Biochemist: The target is the cytoskeleton protein RodZ-like C-terminal domain-containing protein: MAPGTITPAPAAPAPPPLAPSGAAESPAGNGQAIVLRASQDSWVQVRDSRSGRVVFSRVLRPGETYDVPQAPNLVLTTGKAEALAIEVGGVPSPAMAEQVGVRRDIPLDAARLRDAQPGQLPTR

The starting nanobody, numbered sequentially along its chain, is: EVKLVESGGGLVQPGGSLRLSCAASGSTFILDVMGWYRQTPGKQRDLVADIIGDDDPDYGDSVKGRFTISRDNTKNTVYLQMNSLKPEDTAVYYCYGARFSGNNYWGQGTQVTVSS

Here is the predicted structure of the unmutated complex.
């Protein structure tokens, strides 16, 4: 995905295949990678906070993920925070703990999300 | 089926005003999000303004203080009041709507042109 382009998200991606039995755990590949994972239908918007360019805006279905582009200044808005996990390097961010309802403009910053206190969203 | 119908676009001089309207027809439910995006040729759509629920508006930085979004849930309609228009506001403006646990909807767009 190229920076600066609003690309409609592809149809809900299939769940990743399970690793073969006895294999090592699948590594995160990039410890800074941010993935949004929905446990229920959840409207999400990801945009560049400086330009206003929307890089992703749709409803994620249960079990669906979205790989956040590695770009500065991305923010997340969601209509149902309790339905959404933000994973950094494959590990759910504690920032989302007990968040409910509408949350606007959550910075998608891997270090801040990884190091957040439980239930304390980073601010823009 | 829900259909978003925009109106109010047109040609206006710099410093002028326009008001865009977008009605959600064919819906028996209130959309959770309604808003406006704009697009110029060769570029992606940018957020102009949206409103979540009854009164949670947000604006793109370039339009803050000049544009006001509002909605009337009895008519399932969103409005964009555009004041102090500049040539850089020239774009196709698209209405957007969504349900938090449902679908997204896009209008077909209305042209706004700000020119002397």
């Amino acid at each position: 995905m190229a920076p600066g382009t609003i690309t409609p998200a592809p149809a809900a991606p299939a769940p990743p295949p399970l690793a073969p039995s006895g294999a090592a755990e699948s590594p995160a590949g990039n410890g800074q990678a941010i993935v949004l994972r929905a446990s229920q239908d959840s409207w999400v918007q990801v945009r560049d906070s400086r330009s206003g360019r929307v890089v992703f805006s749709r409803v994620l279905r249960p079990g669906e993920t979205y790989d956040v582009p590695q770009a500065p200044n991305l923010v997340l808005t969601t209509g149902k925070a309790e339905a959404l996990a933000i994973e950094v390097g494959g590990v759910p961010s504690p920032a989302m703990a007990e968040q409910v309802g509408v949350r606007r403009d959550i910075p998608l910053d891997a270090a801040r999300l990884r190091d957040a206190q439980p239930g304390q969203l980073p601010t823009r | 089926e829900v259909k978003l119908v925009e109106s109010g676009g047109g040609l206006v001089q710099p410093g002028g005003s326009l008001r865009l309207s977008c009605a959600a027809s064919g819906s028996t439910f209130i959309l959770d999000v309604m808003g406006w995006y704009r697009q110029t040729p060769g570029k992606q759509r940018d957020l102009v303004a949206d409103i979540i629920g009854d009164d949670d508006p947000d604006y793109g930085d370039s339009v803050k203080g000049r544009f006001t979004i509002s909605r009337d849930n009895t008519k399932n309609t969103v409005y964009l009041q555009m004041n102090s228009l500049k040539p850089e506001d020239t774009a196709v403006y698209y209405c957007y709507g969504a349900r938090f646990s449902g679908n997204n909807y896009w209008g077909q767009g209305t042209q706004v042109t700000v020119s002397s």

Structural biologist: All structures and outcomes here are computed predictions, and none is confirmed by experiment.

Biochemist: The first step changes the binder's Asp58 to Gly in CDR2 and Ala98 to Arg in CDR3. What happens?

Structural biologist: Predicted binding is improved, making this the parent for further swaps. Asp58 forms salt bridges with target Arg47 and Arg104 but sits near the target's like-charged Asp105; glycine gives up both attraction and repulsion. Arg98 rests against target Trp43, which alanine only grazes. The binder also shifts, gaining contacts with target Arg50 and Gly52 while losing hydrogen bonds to Trp43 and Lys80, so neither swap can take sole credit.

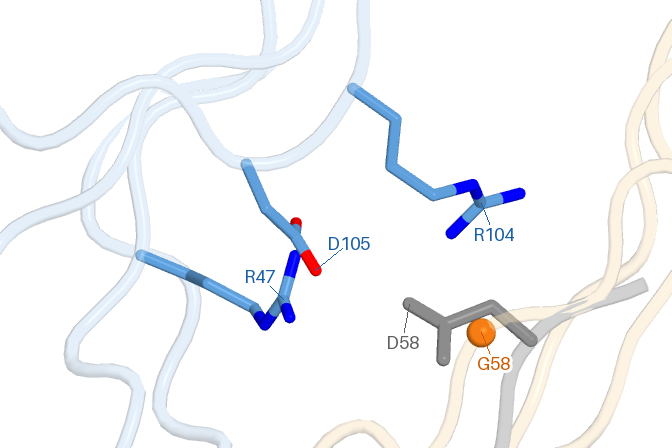
Asp58 to Gly, with the old side chain gray, the new residue orange, and target Arg47, Arg104 and Asp105 blue. In every panel, a dashed line is a polar contact in that particular model; the description keeps to bonds found in a majority of the models.

Biochemist: What about Ile51 to Gln with Ile52 to Asp, both in CDR2?

Structural biologist: That ranks far worse, with no reliable placement of the binder. In the parent, Ile52 lies against target Val102 and Arg104, while Ile51 hardly reaches Arg104. Putting a charge into that nonpolar contact is a plausible cause.

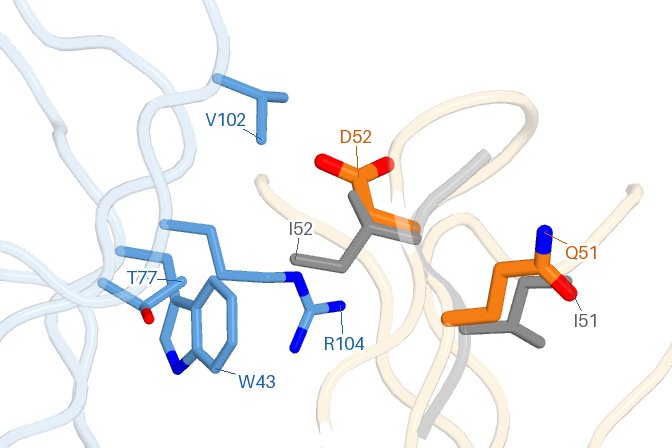
Ile51 to Gln and Ile52 to Asp, near target Trp43, Val102 and Arg104.

Biochemist: And Asp50 to Gln with Asp56 to Glu, in the same loop?

Structural biologist: Predicted binding is greatly reduced. Both aspartates form salt bridges with target Arg104; glutamine removes one charge and glutamate moves the other outward. The new complex is too uncertain to show which matters.

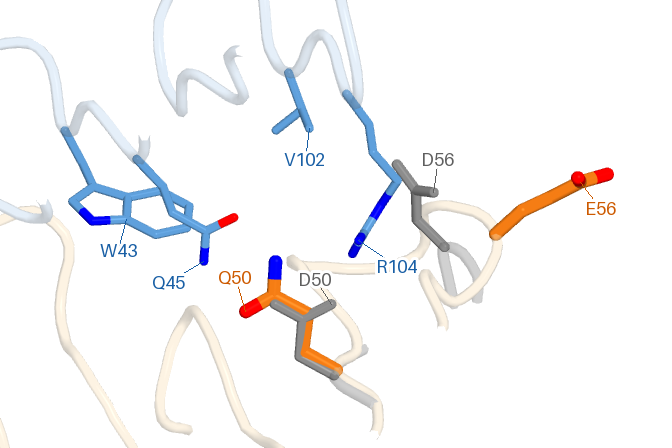
Asp50 to Gln and Asp56 to Glu, near target Gln45, Val102 and Arg104.

Biochemist: What does Asp54 to Glu do?

Structural biologist: Predicted binding is essentially unchanged, so the parent stays. The binder shifts, but neither acid at this CDR2 position keeps a steady contact with the target.

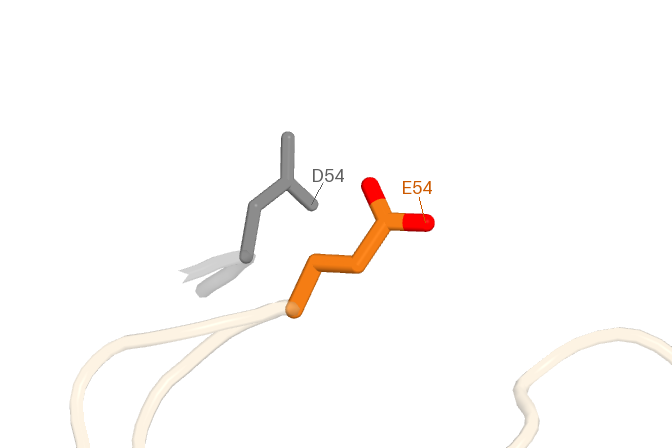
Asp54 to Glu, with no target residue close enough to draw.

Biochemist: How does Ile52 to Trp fare?

Structural biologist: It ranks far worse, and no convincing binding arrangement emerges. Tryptophan is still hydrophobic, so I infer that the space beside target Val102 and Arg104 suits isoleucine's compact shape but not a broad double ring.

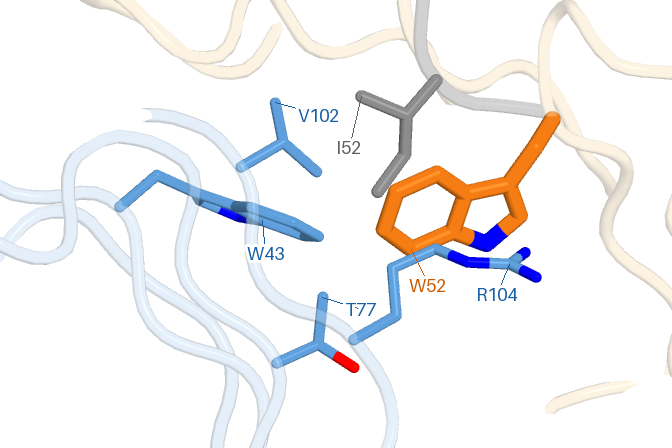
Ile52 to Trp, beside target Trp43, Thr77, Val102 and Arg104.

Biochemist: Suppose Asp56 to Glu comes with Arg98 to Ile?

Structural biologist: The pair is predicted to impair binding. Glu56 keeps the backbone hydrogen bond to target Arg104 but loses the salt bridge, and Ile98 still meets target Trp43. The binder moves, gaining hydrogen bonds to target Gln45 and Arg61 and losing contact with Arg50. These mixed changes single out no cause.

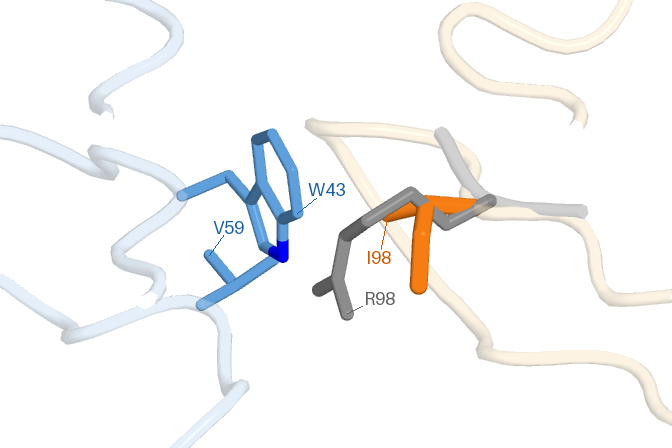
Arg98 to Ile, near target Trp43 and Val59.

Biochemist: What about Ile51 to Val?

Structural biologist: It ranks about the same and is not kept. Either residue only brushes target Arg104, so the extra carbon seems to add little.

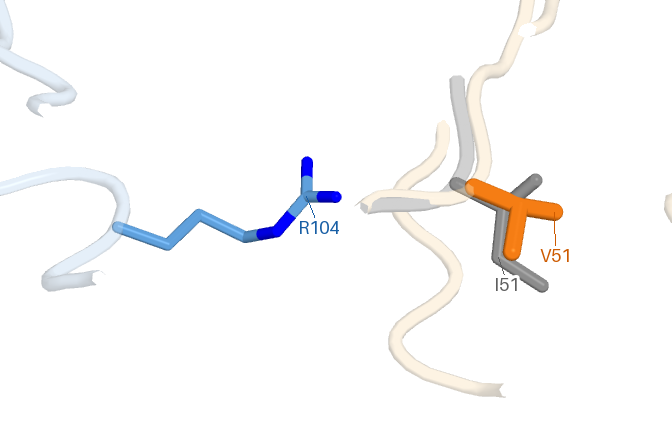
Ile51 to Val, with target Arg104.

Biochemist: And Pro57 to Val in CDR2 with Phe100 to Tyr in CDR3?

Structural biologist: Predicted binding is sharply reduced, leaving the binder's position uncertain. Phe100 nestles against target Trp43, Gly79 and Val102, a largely nonpolar patch that may not accommodate a hydroxyl. Pro57 scarcely meets target Arg104, but its ring may hold the loop in shape. Either swap could be responsible.

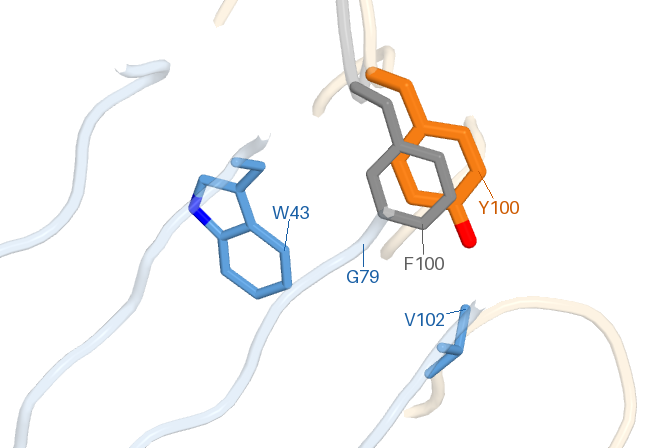
Phe100 to Tyr, beside target Trp43, Gly79 and Val102.

Biochemist: What comes of Asp54 to Glu with Tyr59 to Leu, both in CDR2?

Structural biologist: This ranks better, and both swaps enter the parent. Glu54 still has no steady contact, and Leu59 loses tyrosine's faint touch on target Arg47. Since Glu54 alone is neutral, the gain points to Leu59, alone or with Glu54, though the contacts don't explain it.

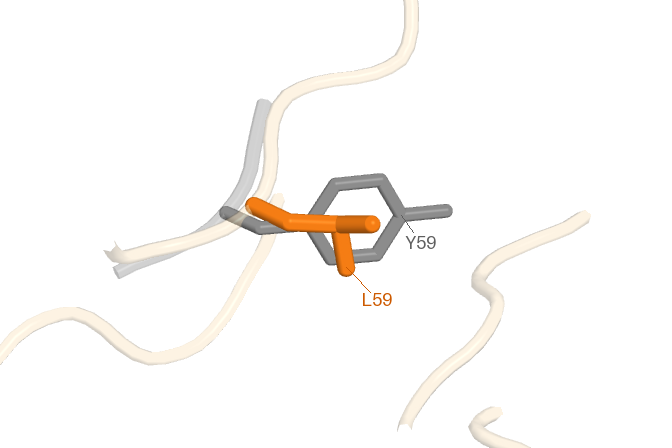
Tyr59 to Leu, with no target residue close enough to draw.

Biochemist: How about Asp56 to Tyr with Phe100 to Tyr?

Structural biologist: The design ranks far worse and cannot be placed reliably. A bulky ring replaces an acid paired with target Arg104, and position 100 again gains a hydroxyl. That adds suspicion about Tyr100 without isolating it.

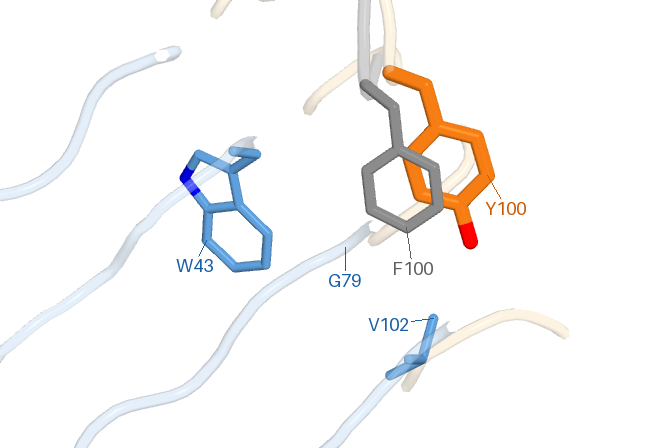
Phe100 to Tyr, with target Trp43, Gly79 and Val102.

Biochemist: And Pro57 to Thr with Arg98 to Phe?

Structural biologist: They are predicted to impair binding severely, with no trustworthy contacts to inspect. Arginine's flexible chain may settle against target Trp43 where a rigid ring cannot, or losing proline may loosen CDR2.

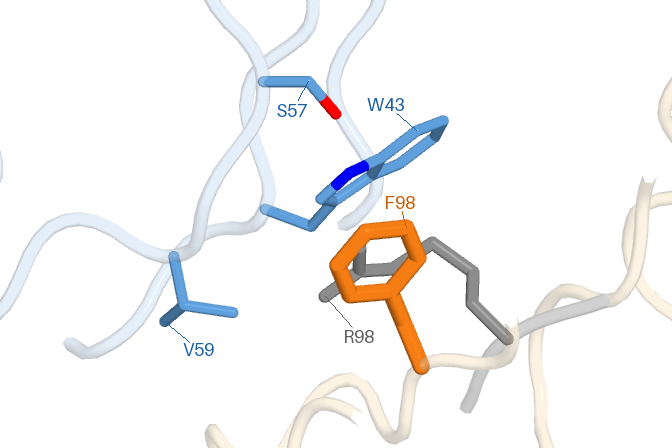
Arg98 to Phe, near target Trp43, Ser57 and Val59.

Biochemist: What follows from Ile52 to Glu with Gly58 to Asn?

Structural biologist: Predicted binding is much reduced, and the arrangement is unresolved. An acid might seem suited to target Arg104, but it replaces isoleucine's nonpolar surface against that residue and Val102. Restoring a side chain at binder position 58 may also cost something.

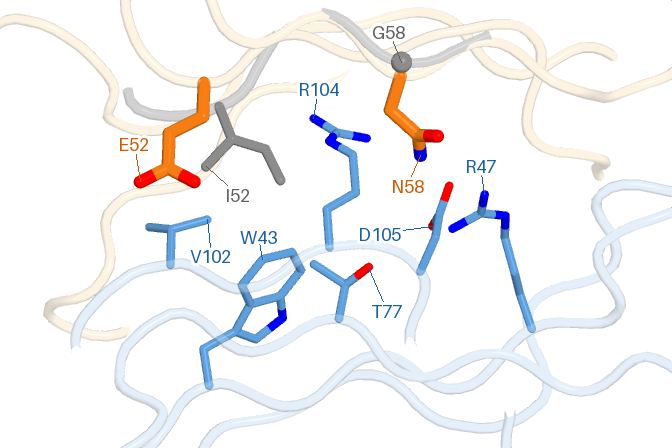
Ile52 to Glu and Gly58 to Asn, near target Arg47, Val102, Arg104 and Asp105.

Biochemist: What about Gly58 to Asp with Arg98 to Phe?

Structural biologist: This ranks far worse too, without a dependable complex. Asp58 could revive the repulsion from target Asp105, and Phe98 may fit poorly against target Trp43. Their effects cannot be separated.

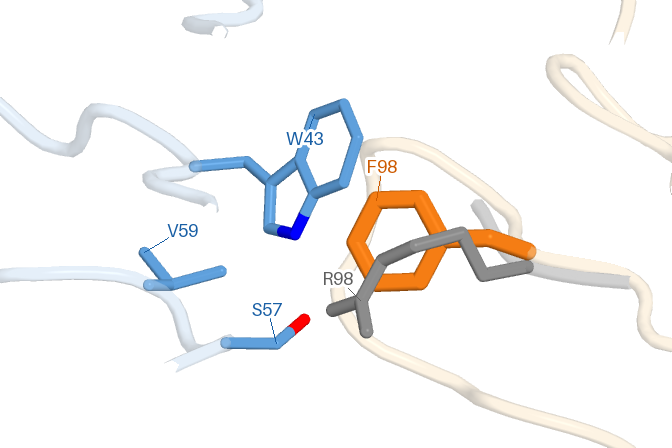
Arg98 to Phe, with target Trp43, Ser57 and Val59.

Biochemist: And Asp50 to Leu with Asp56 to Trp?

Structural biologist: Predicted binding is heavily reduced, and the binder finds no clear seat. Both acids paired with target Arg104 become hydrophobic, probably leaving its charge poorly compensated, while tryptophan may add crowding.

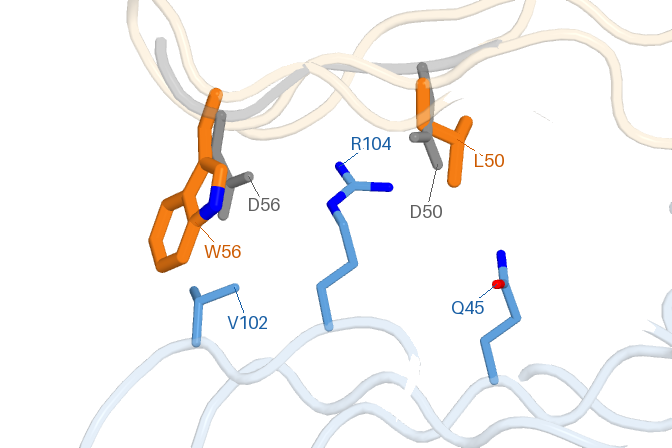
Asp50 to Leu and Asp56 to Trp, near target Gln45, Val102 and Arg104.

Biochemist: What does Asp56 to Thr do?

Structural biologist: It is predicted to improve binding and joins the parent. Threonine keeps the backbone hydrogen bond to target Arg104 and replaces the salt bridge with close packing, so this charge appears dispensable. Elsewhere, binder Asp50 gains a hydrogen bond to target Gln45, and binder Asp61 pairs its backbone with that of target Ser49.

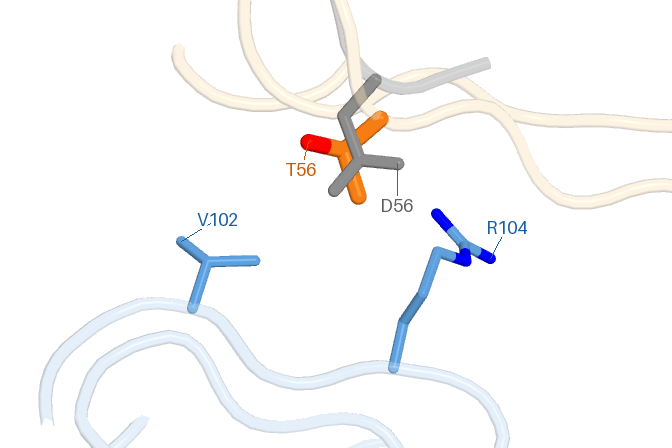
Asp56 to Thr, beside target Val102 and Arg104.

Biochemist: How does Pro57 to Phe fare?

Structural biologist: It ranks far worse. In this parent, Pro57 makes a backbone hydrogen bond to target Arg104, which phenylalanine merely skims. The binder shifts, losing Thr56's hydrogen bond to target Arg104, Asp50's to target Gln45, and Leu47's packing against target Gly52. Proline probably keeps this stretch aligned.

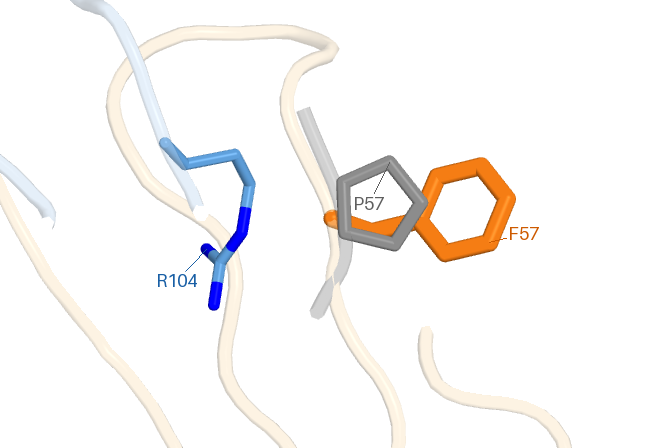
Pro57 to Phe, with target Arg104.

Biochemist: And Thr56 to Lys with Asn103 to Asp?

Structural biologist: Predicted binding is improved, and both swaps are kept. Despite its positive charge, Lys56 retains the backbone hydrogen bond to target Arg104, and it now leans on target Val102, plausibly through its hydrocarbon stem. Binder position 103, in CDR3, has no steady contact before or after, but an indirect contribution remains possible.

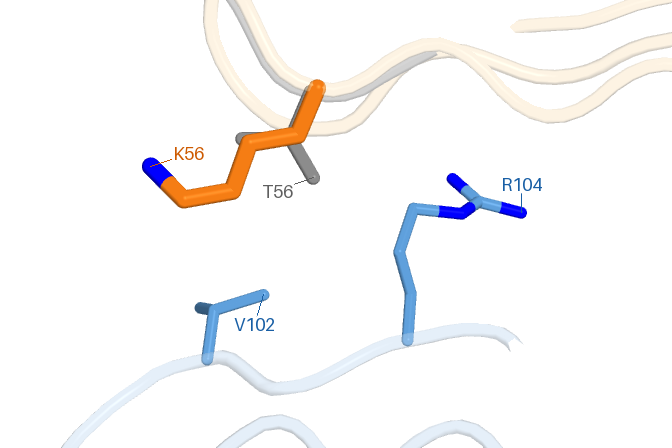
Thr56 to Lys, beside target Val102 and Arg104.

Biochemist: Which design is best overall?

Structural biologist: That one, which ranks far better than the start and has a confidently predicted interface. It carries Glu54, Lys56, Gly58, Leu59, Arg98 and Asp103: EVKLVESGGGLVQPGGSLRLSCAASGSTFILDVMGWYRQTPGKQRDLVADIIGEDKPGLGDSVKGRFTISRDNTKNTVYLQMNSLKPEDTAVYYCYGRRFSGDNYWGQGTQVTVSS

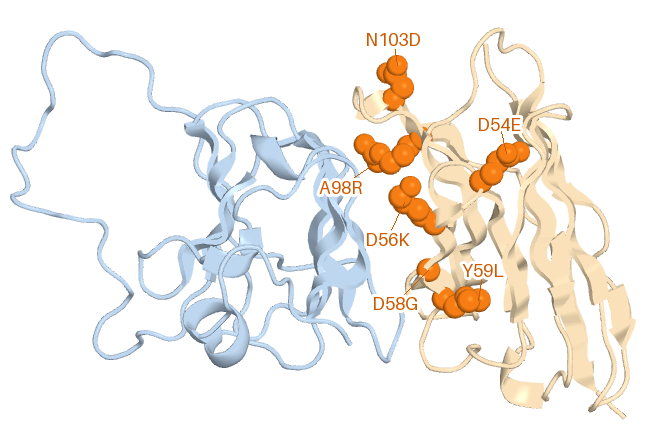
The final complex, with the target pale blue, the binder pale orange and changed side chains as orange spheres.

Biochemist: So what does this target want from a binder?

Structural biologist: The predictions favor a CDR2 fitted around target Arg104 and Val102: an acid at 50, a compact hydrophobic residue at 52, and proline at 57. Position 56 keeps its backbone hydrogen bond and does well with threonine or lysine for packing. Target Trp43 is covered by binder Val33, Arg98 and Phe100. The framework contributes too, with Asp46 pairing with target Arg53, Leu47 meeting target Arg47 and Gly52, and Asp61 engaging target Ser49 and Arg124.

The predictions most clearly disfavor large rings at binder positions 52 and 57. Paired swaps also caution against acids at 52, losing the charge at 50, phenylalanine at 98 and tyrosine at 100. Even on this arginine-rich surface, they favor close fit over keeping every salt bridge.